# Minibinder interface with a HIT domain-containing protein

Target, a HIT domain-containing protein from flowering plants (Mesangiospermae), possibly a single domain of it: MASRYISRLARVSSHLSPNPLMASEKEAALAAAPPSDSPTIFDKIIKKEIPSAVVFEDDKVLAFRDISPQAPTHILIIPKVKDGLSGLSKAEERHCEILGRLLYTAKLVAKQEGLEDGFRIVINDGPSGCQSVYHLHIHLLGGRQMNWPPG

Starting design, an 88-residue minibinder: GNKAKKALERFIKVRADKATENVAMQKPISEGEKKKLRKEIKELIKELLEERFPEILKKLEKGDASAITYEELYLFLLELQKRVKELQ

Co-folded model of the target and the binder:
């Protein structure tokens, strides 16, 4: 909630601009994507500069508990090297291996968490997908009945 | 002013509600226990803002919740989570 709240307010303020050169300002706003090398809170978590409750880690992937869980089990699964993956929509065919590893890790972590009755994974992409941290991450949700439809 | 008071009150309410629901998701608690816990967490949030996160408090007192960074909020929630566990 807090990440979405902060992101929503920031976006509203960024749309206030003078009108004389609207096309050039619009082009600048559309080109103003988050830099792929900009640090996020996840970079600090990967570097262990901020504490987190890690549940799985290998050379490519980190999984840790969400600080504001939406289910009894709520784990974030992320690539340790961002590699331009600010979100799923930024993936290229060369990323299929890491995407597969992320999905496989979700399966392993779900088993470790005792989610035999089932679980859900979610990838939020972009503003309409409610993405709040622009470093690709899978939400693993479980430990309760998940609702259908989602959202 | 009125906007500033509303921003701070909303922040405290939202964060206390969420932290209480997190506890309730981990183990069953009665509605009476939940109400008591929420009240205790609201007081913790006020203390935490004053003692450890005065910059967040200043932003809220100016009615400027949008100025709270992701990192500030994450660190606040991390400390709140720790203190809520100590209540139990």
């Amino acid at each position: 909630m807090a990440s979405r709240y902060i992101s929503r307010l920031a976006r509203v303020s960024s749309h206030l601009s003078p009108n004389p050169l609207m096309a050039s300002e619009k082009e600048a706003a559309l080109a103003a994507a988050p830099p792929s090398d900009s640090p996020t809170i996840f970079d600090k978590i990967i570097k262990k500069e901020i504490p987190s409750a890690v549940v799985f880690e290998d050379d490519k992937v980190l999984a840790f508990r969400d600080i504001s869980p939406q289910a009894p089990t709520h784990i974030l699964i992320i690539p340790k090297v961002k590699d331009g993956l600010s979100g799923l929509s930024k993936a290229e065919e060369r990323h299929c291996e890491i995407l597969g590893r992320l999905l496989y890790t979700a399966k392993l972590v779900a088993k470790q968490e005792g989610l035999e009755d089932g679980f859900r994974i979610v990838i939020n992409d972009g503003p309409s997908g409610c993405q709040s941290v622009y470093h690709l991450h899978i939400h693993l949700l479980g430990g309760r009945q998940m609702n259908w439809p989602p959202g | 002013g009125n906007k500033a008071k509303k921003a701070l009150e909303r922040f405290i309410k939202v964060r206390a509600d969420k932290a209480t629901e997190n506890v309730a998701m981990q183990k069953p608690i009665s509605e009476g226990e939940k109400k008591k816990l929420r009240k205790e967490i609201k007081e913790l949030i006020k203390e935490l803002l004053e003692e450890r996160f005065p910059e967040i408090l200043k932003k809220l007192e100016k009615g400027d919740a949008s100025a709270i960074t992701y990192e500030e909020l994450y660190l606040f929630l991390l400390e709140l989570q720790k203190r809520v566990k100590e209540l139990q």

The site combines the target's helical residues I41, K44 and I45 with loop stretches at I50–A53 and I67–P72. At the start, binder helix 4 lays E71, Y74, L75, L77, L78 and Q81 across the surface between target I41 and I67, while N22, M25 and Q26 of binder helix 1 meet target P69–P72. All structures and binding outcomes here come from computational prediction, and none has been measured.

## Binder helix 4 and the loop before it

What S66F does, basically, is leave predicted binding about where it was. Binder S66 sits in a loop and has no lasting contact with the target. Phenylalanine reaches target R11, N19 and M22, and the binder repositions, but these contacts bring no evident benefit. The edit is not kept.

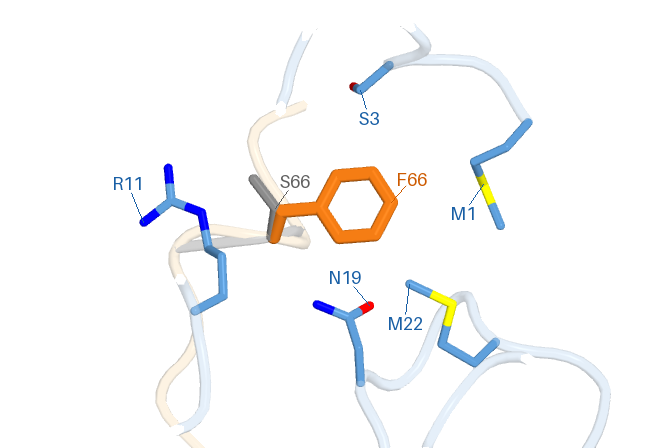
S66F near target R11, N19 and M22, with the old binder laid onto the new pose, the old side chain gray, the new one orange and target residues blue. These views use one predicted model apiece and draw its polar contacts as dashes; only those that persist from model to model count as bonds in the text.

The binding outlook for S66D/Q81Y is likely neutral, according to the prediction. Binder D66 makes a backbone hydrogen bond to target R11, and Y81 in helix 4 rests on target I67 as the glutamine did. The binder moves, so that its R15 hydrogen-bonds to target S68, while its N22 leaves target P69 and its M25 leaves target A71 and P72. Gains and losses may cancel, and the starting design stays.

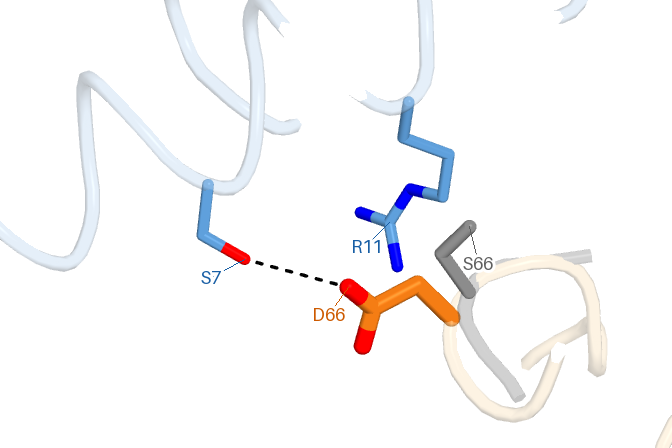
S66D near target S7 and R11, with the old binder laid onto the new pose.

With L78F, the predicted affinity of the binder for the target rises sharply. Leucine at this helix 4 position touches target P51 and I67. Phenylalanine keeps both and extends to target S52, and in the adjusted pose binder L75 also meets P51. A broad aromatic ring probably covers this proline and isoleucine surface more fully than leucine can. This becomes the best design so far.

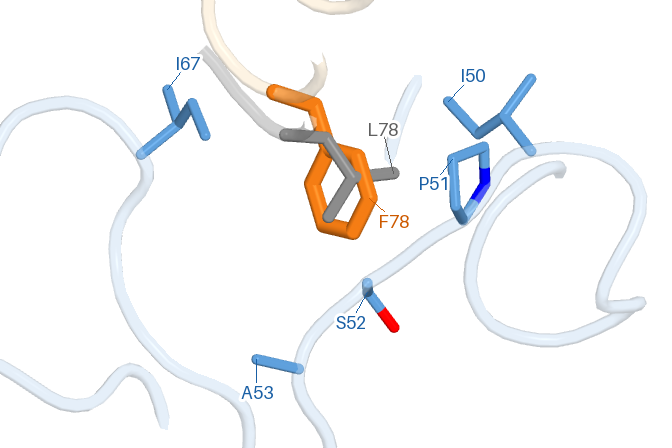
L78F among target I50, P51, S52, A53 and I67.

## The target's P69 loop and N19–M22 stretch

Our model estimates that M25Q/L73V diminishes binding. In helix 1, binder M25 lies against target P69, A71 and P72, whereas the more polar glutamine holds only P72. In helix 4, V73 contacts target N19 and L21, where leucine only grazed target M22. The binder resettles, bringing its F11 against M22 and adding backbone-mediated hydrogen bonds from its I68 to target N19 and its Q81 to target I67. Lost nonpolar contact at position 25 may outweigh all this, though the edits are not tested apart. Neither is kept.

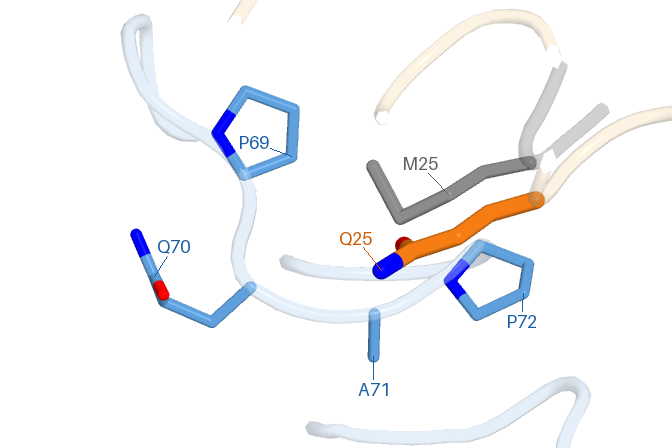
M25Q beside target P69, Q70, A71 and P72.

What A65L does, in the prediction, is leave binding much as it was. Alanine in this binder loop just brushes target P20, and leucine sits against both P20 and L21. As at position 66, extra contact with this part of the target seems to count for little, and A65 stays.

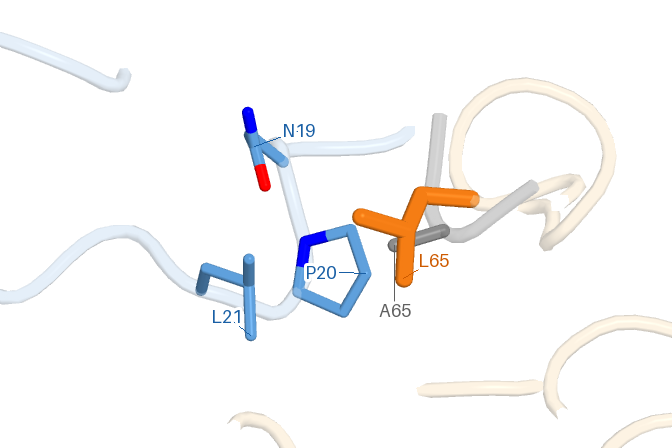
A65L beside target N19, P20 and L21.

For N22T/L77Y, the predicted binding outlook is strongly negative. Binder T22 in helix 1 still touches target P69, and Y77 in helix 4 still touches target I67. The pose changes, and binder K18 even gains contact with target S68 and a hydrogen bond to the P69 backbone. The contacts do not explain the loss, and both edits are dropped.

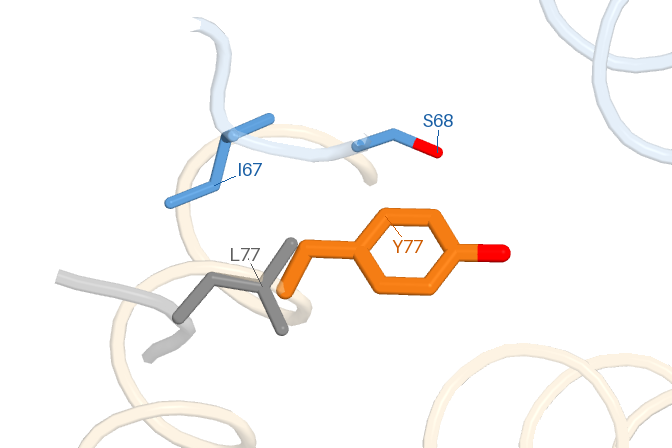
L77Y beside target I67 and S68.

## Binder helix 4 across target K44, P51 and I67

With T20V/F78L, computed affinity falls steeply. Binder position 20, in helix 1, has no stable target contact with either residue. Restoring leucine at 78 gives up target S52 and the contact between binder L75 and target P51, although binder E71 picks up target I41 as the pose moves. This mirrors L78F alone, so losing the ring is the likely cause. The best design so far keeps T20 and F78.

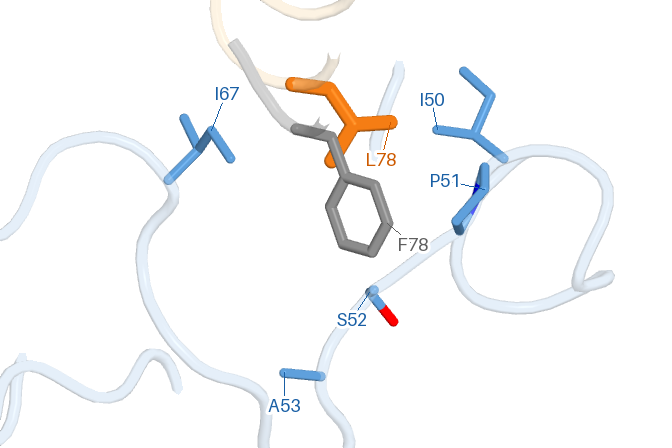
F78L among target I50, P51, S52, A53 and I67.

Our model estimates that E71D/L77R weakens binding. Binder D71 preserves the salt bridge to target K44 and adds contact with target I50, while R77 stays on target I67 and hydrogen-bonds to S68. The binder shifts, but no lost contact accounts for the result. A shorter acid may constrain the helix, or a charge may sit poorly beside nonpolar I67. Neither edit is carried forward.

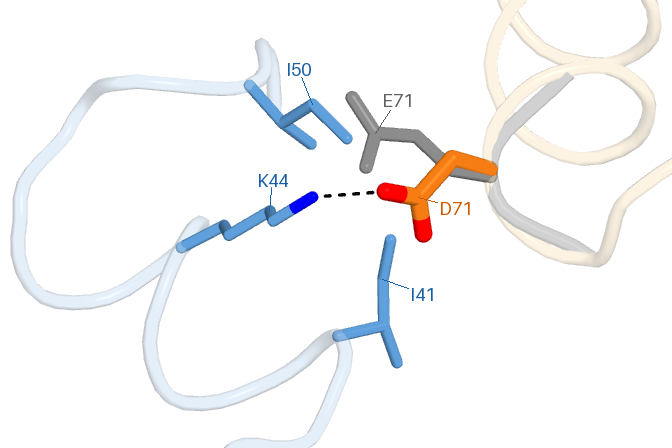
E71D near target I41, K44 and I50, with the old binder laid onto the new pose.

What K6R/F78W does is boost predicted binding. Binder position 6, in helix 1, makes no lasting target contact before or after. W78 meets target P51, S52 and I67, just as phenylalanine did. Its larger ring plausibly covers that patch better, although a contribution from K6R cannot be excluded. Both edits enter the best design so far.

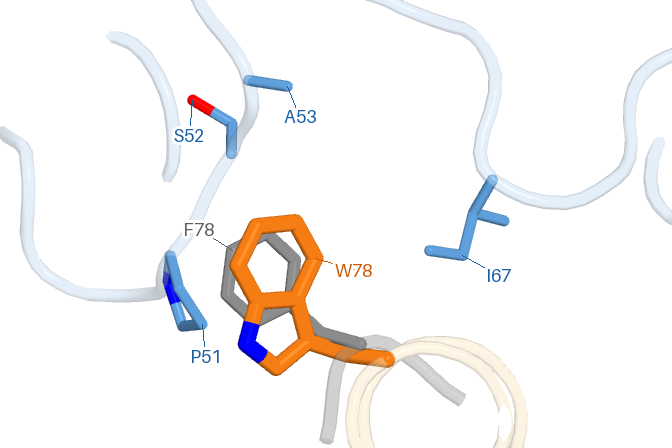
F78W among target P51, S52, A53 and I67.

## Binder Y74 and its neighbours

The modelled binding outlook for Y74F/L77F is strongly negative. Binder F74 keeps the tyrosine's contacts with target I41, I45, I50 and I67, but without the hydroxyl it loses the hydrogen bond to the target P51 backbone. F77 remains on I67. In the altered pose, binder K18 hydrogen-bonds to target Q70 and binder Q81 touches I67. The missing bond is a plausible cause, though the ring at 77 may also cost something. Both edits are discarded.

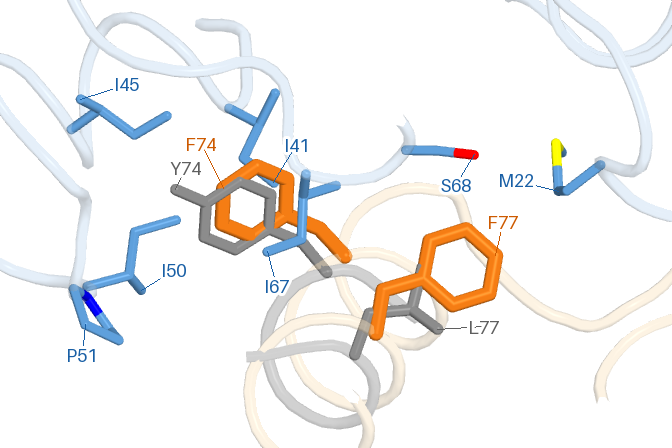
Y74F/L77F with target I41, I45, I50, P51 and I67.

With Y70V/L73H, predicted affinity rises. In helix 4, binder Y70 touches target I41 and V133, and valine retains only I41. H73 glances off target N19, where leucine had no steady partner. The smaller residue at 70 may let the helix seat better as the binder moves, but the contacts give no clear explanation and neither edit is isolated. The pair joins the best design so far.

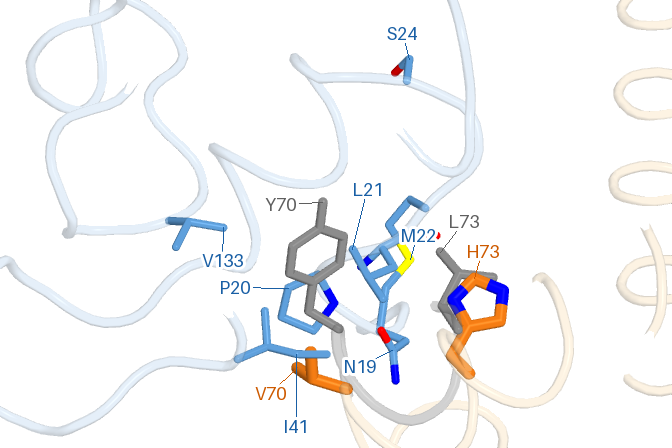
Y70V/L73H with target N19, I41 and V133 among the surrounding residues.

Our model estimates that H73Y/Y74R greatly diminishes binding. Binder R74 still reaches target I41, I45 and I67, but loses I50 and the hydrogen bond to the P51 backbone. Y73 exchanges a faint contact with target N19 for one with L16, and binder M25 gains target Q70 in the changed pose. A charged group probably suits this isoleucine cluster poorly, although H73Y may share the blame. Neither edit is kept.

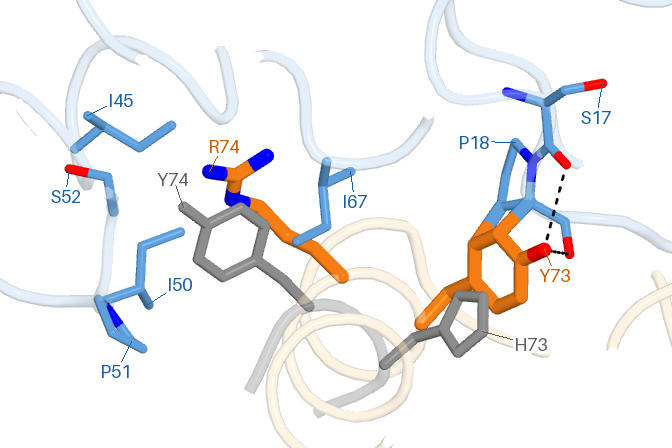
H73Y/Y74R with target S17, P18, I45, I50, P51 and I67.

What H73Y/L77M does, basically, is reduce expected binding. Binder Y73 loses the light touch on target N19 and finds no stable replacement, while M77 stays against target I67. The binder shifts and its M25 again meets target Q70. These small differences leave the decline unexplained, and H73 and L77 remain.

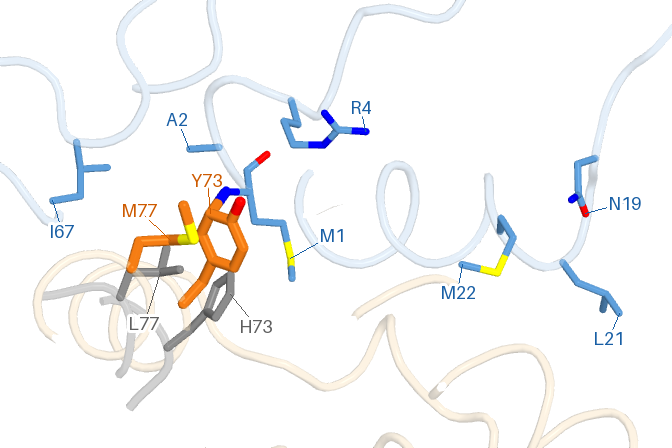
H73Y/L77M with target N19, L21, M22 and I67.

## Around target P72, K44, P51 and N19

For Q26M, the computed binding outlook is likely neutral. Binder Q26 in helix 1 hydrogen-bonds to the backbone of target P72. Methionine instead leans on that proline, and binder M25 adds target Q70 as the pose adjusts. Nonpolar contact seems to make up for the lost bond, but the edit is not adopted.

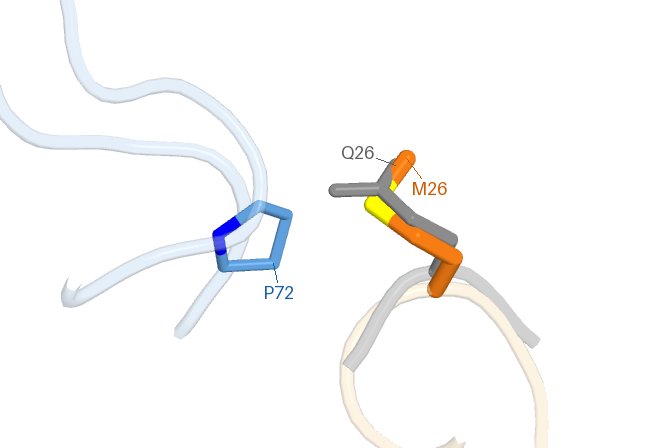
Q26M beside target P72.

With E71Y/L77Q, modelled affinity falls. Binder Y71 still lies along target K44 but cannot form the glutamate's salt bridge. Q77 puts a polar amide against target I67 in place of leucine, and the binder moves. Either change could be costly, and both are dropped.

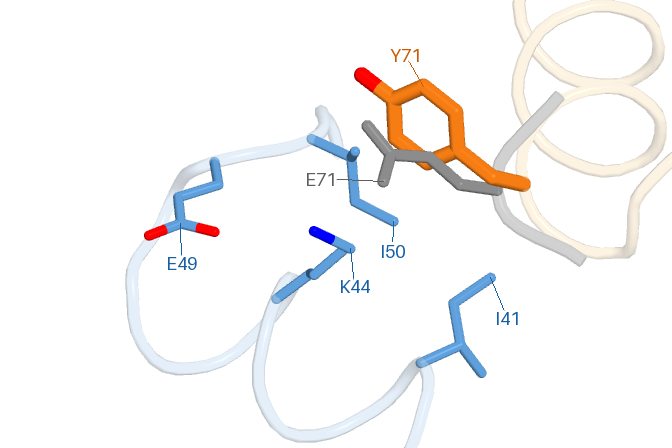
E71Y near target I41, K44, E49 and I50.

Our model estimates that H73Y/Y74F lowers binding. Binder F74 holds target I45, I50 and I67 but loses I41 and the hydrogen bond to the P51 backbone. In the new pose, Y73 leaves target N19 to rest on L16, and binder M25 gains target Q70. Every design that loses this hydrogen bond fares worse, which suggests that it matters, though each also carries another edit. This pair is not kept.

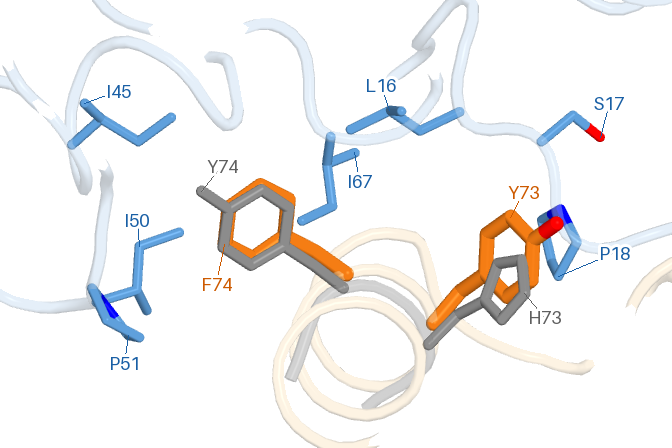
H73Y/Y74F with target L16, I45, I50, P51 and I67.

What I68M does is leave predicted binding essentially unchanged. Isoleucine in this binder loop skims target N19, and after a shift in pose methionine skims P20 and L21. Both contacts are marginal, which probably explains the lack of effect, and I68 stays.

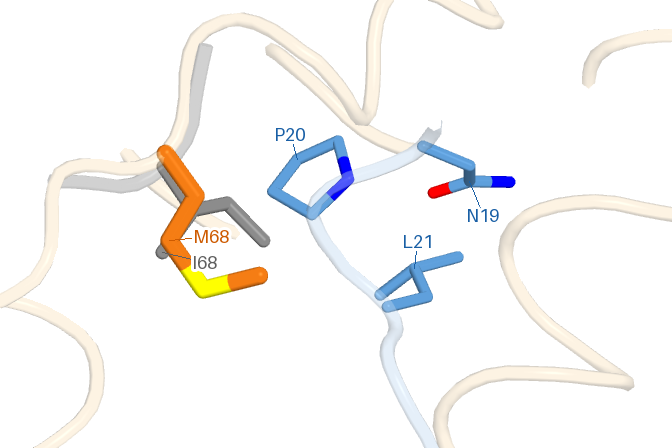
I68M beside target N19, P20 and L21.

## The whole interface

The best design overall carries K6R/Y70V/L73H/L78W: GNKAKRALERFIKVRADKATENVAMQKPISEGEKKKLRKEIKELIKELLEERFPEILKKLEKGDASAITVEEHYLFLWELQKRVKELQ

It is predicted to bind far better than the starting design, and its interface is modelled with confidence.

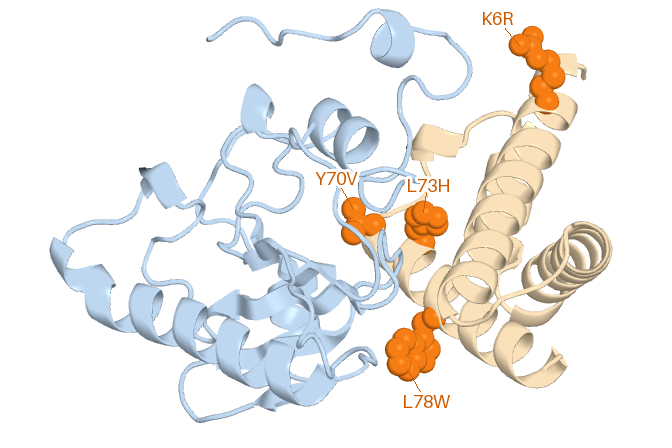
The final complex, with the target pale blue, the binder pale orange and side chains that differ from the start shown as orange spheres.

The predictions favor an interface carried by binder helix 4. The clearest preference is for a large aromatic residue at 78, where the final tryptophan covers target P51, S52, A53 and I67 and where leucine does much worse than phenylalanine. At 74 they favor tyrosine, with its ring among target I41, I45, I50 and I67 and its hydroxyl bonded to the P51 backbone. Around these sit binder L75 on target I50 and P51, L77 on target I67, and E71 paired with target K44. Binder V70 and H73 are favored as a pair. All designs that replace E71, Y74 or L77 lose predicted binding, but each has two edits, so those individual preferences are inferred.

Binder helix 1 covers target S68–P72 with K18, N22, M25 and Q26. Nonpolar methionine appears to suit position 25, while 26 accepts either glutamine or methionine. The predictions argue against removing the ring at 78, losing the hydroxyl at 74, or putting aromatic, polar or charged residues at 77. They show no clear reward for extra contact between the binder loop at 65–68 and the target's N-terminal stretch.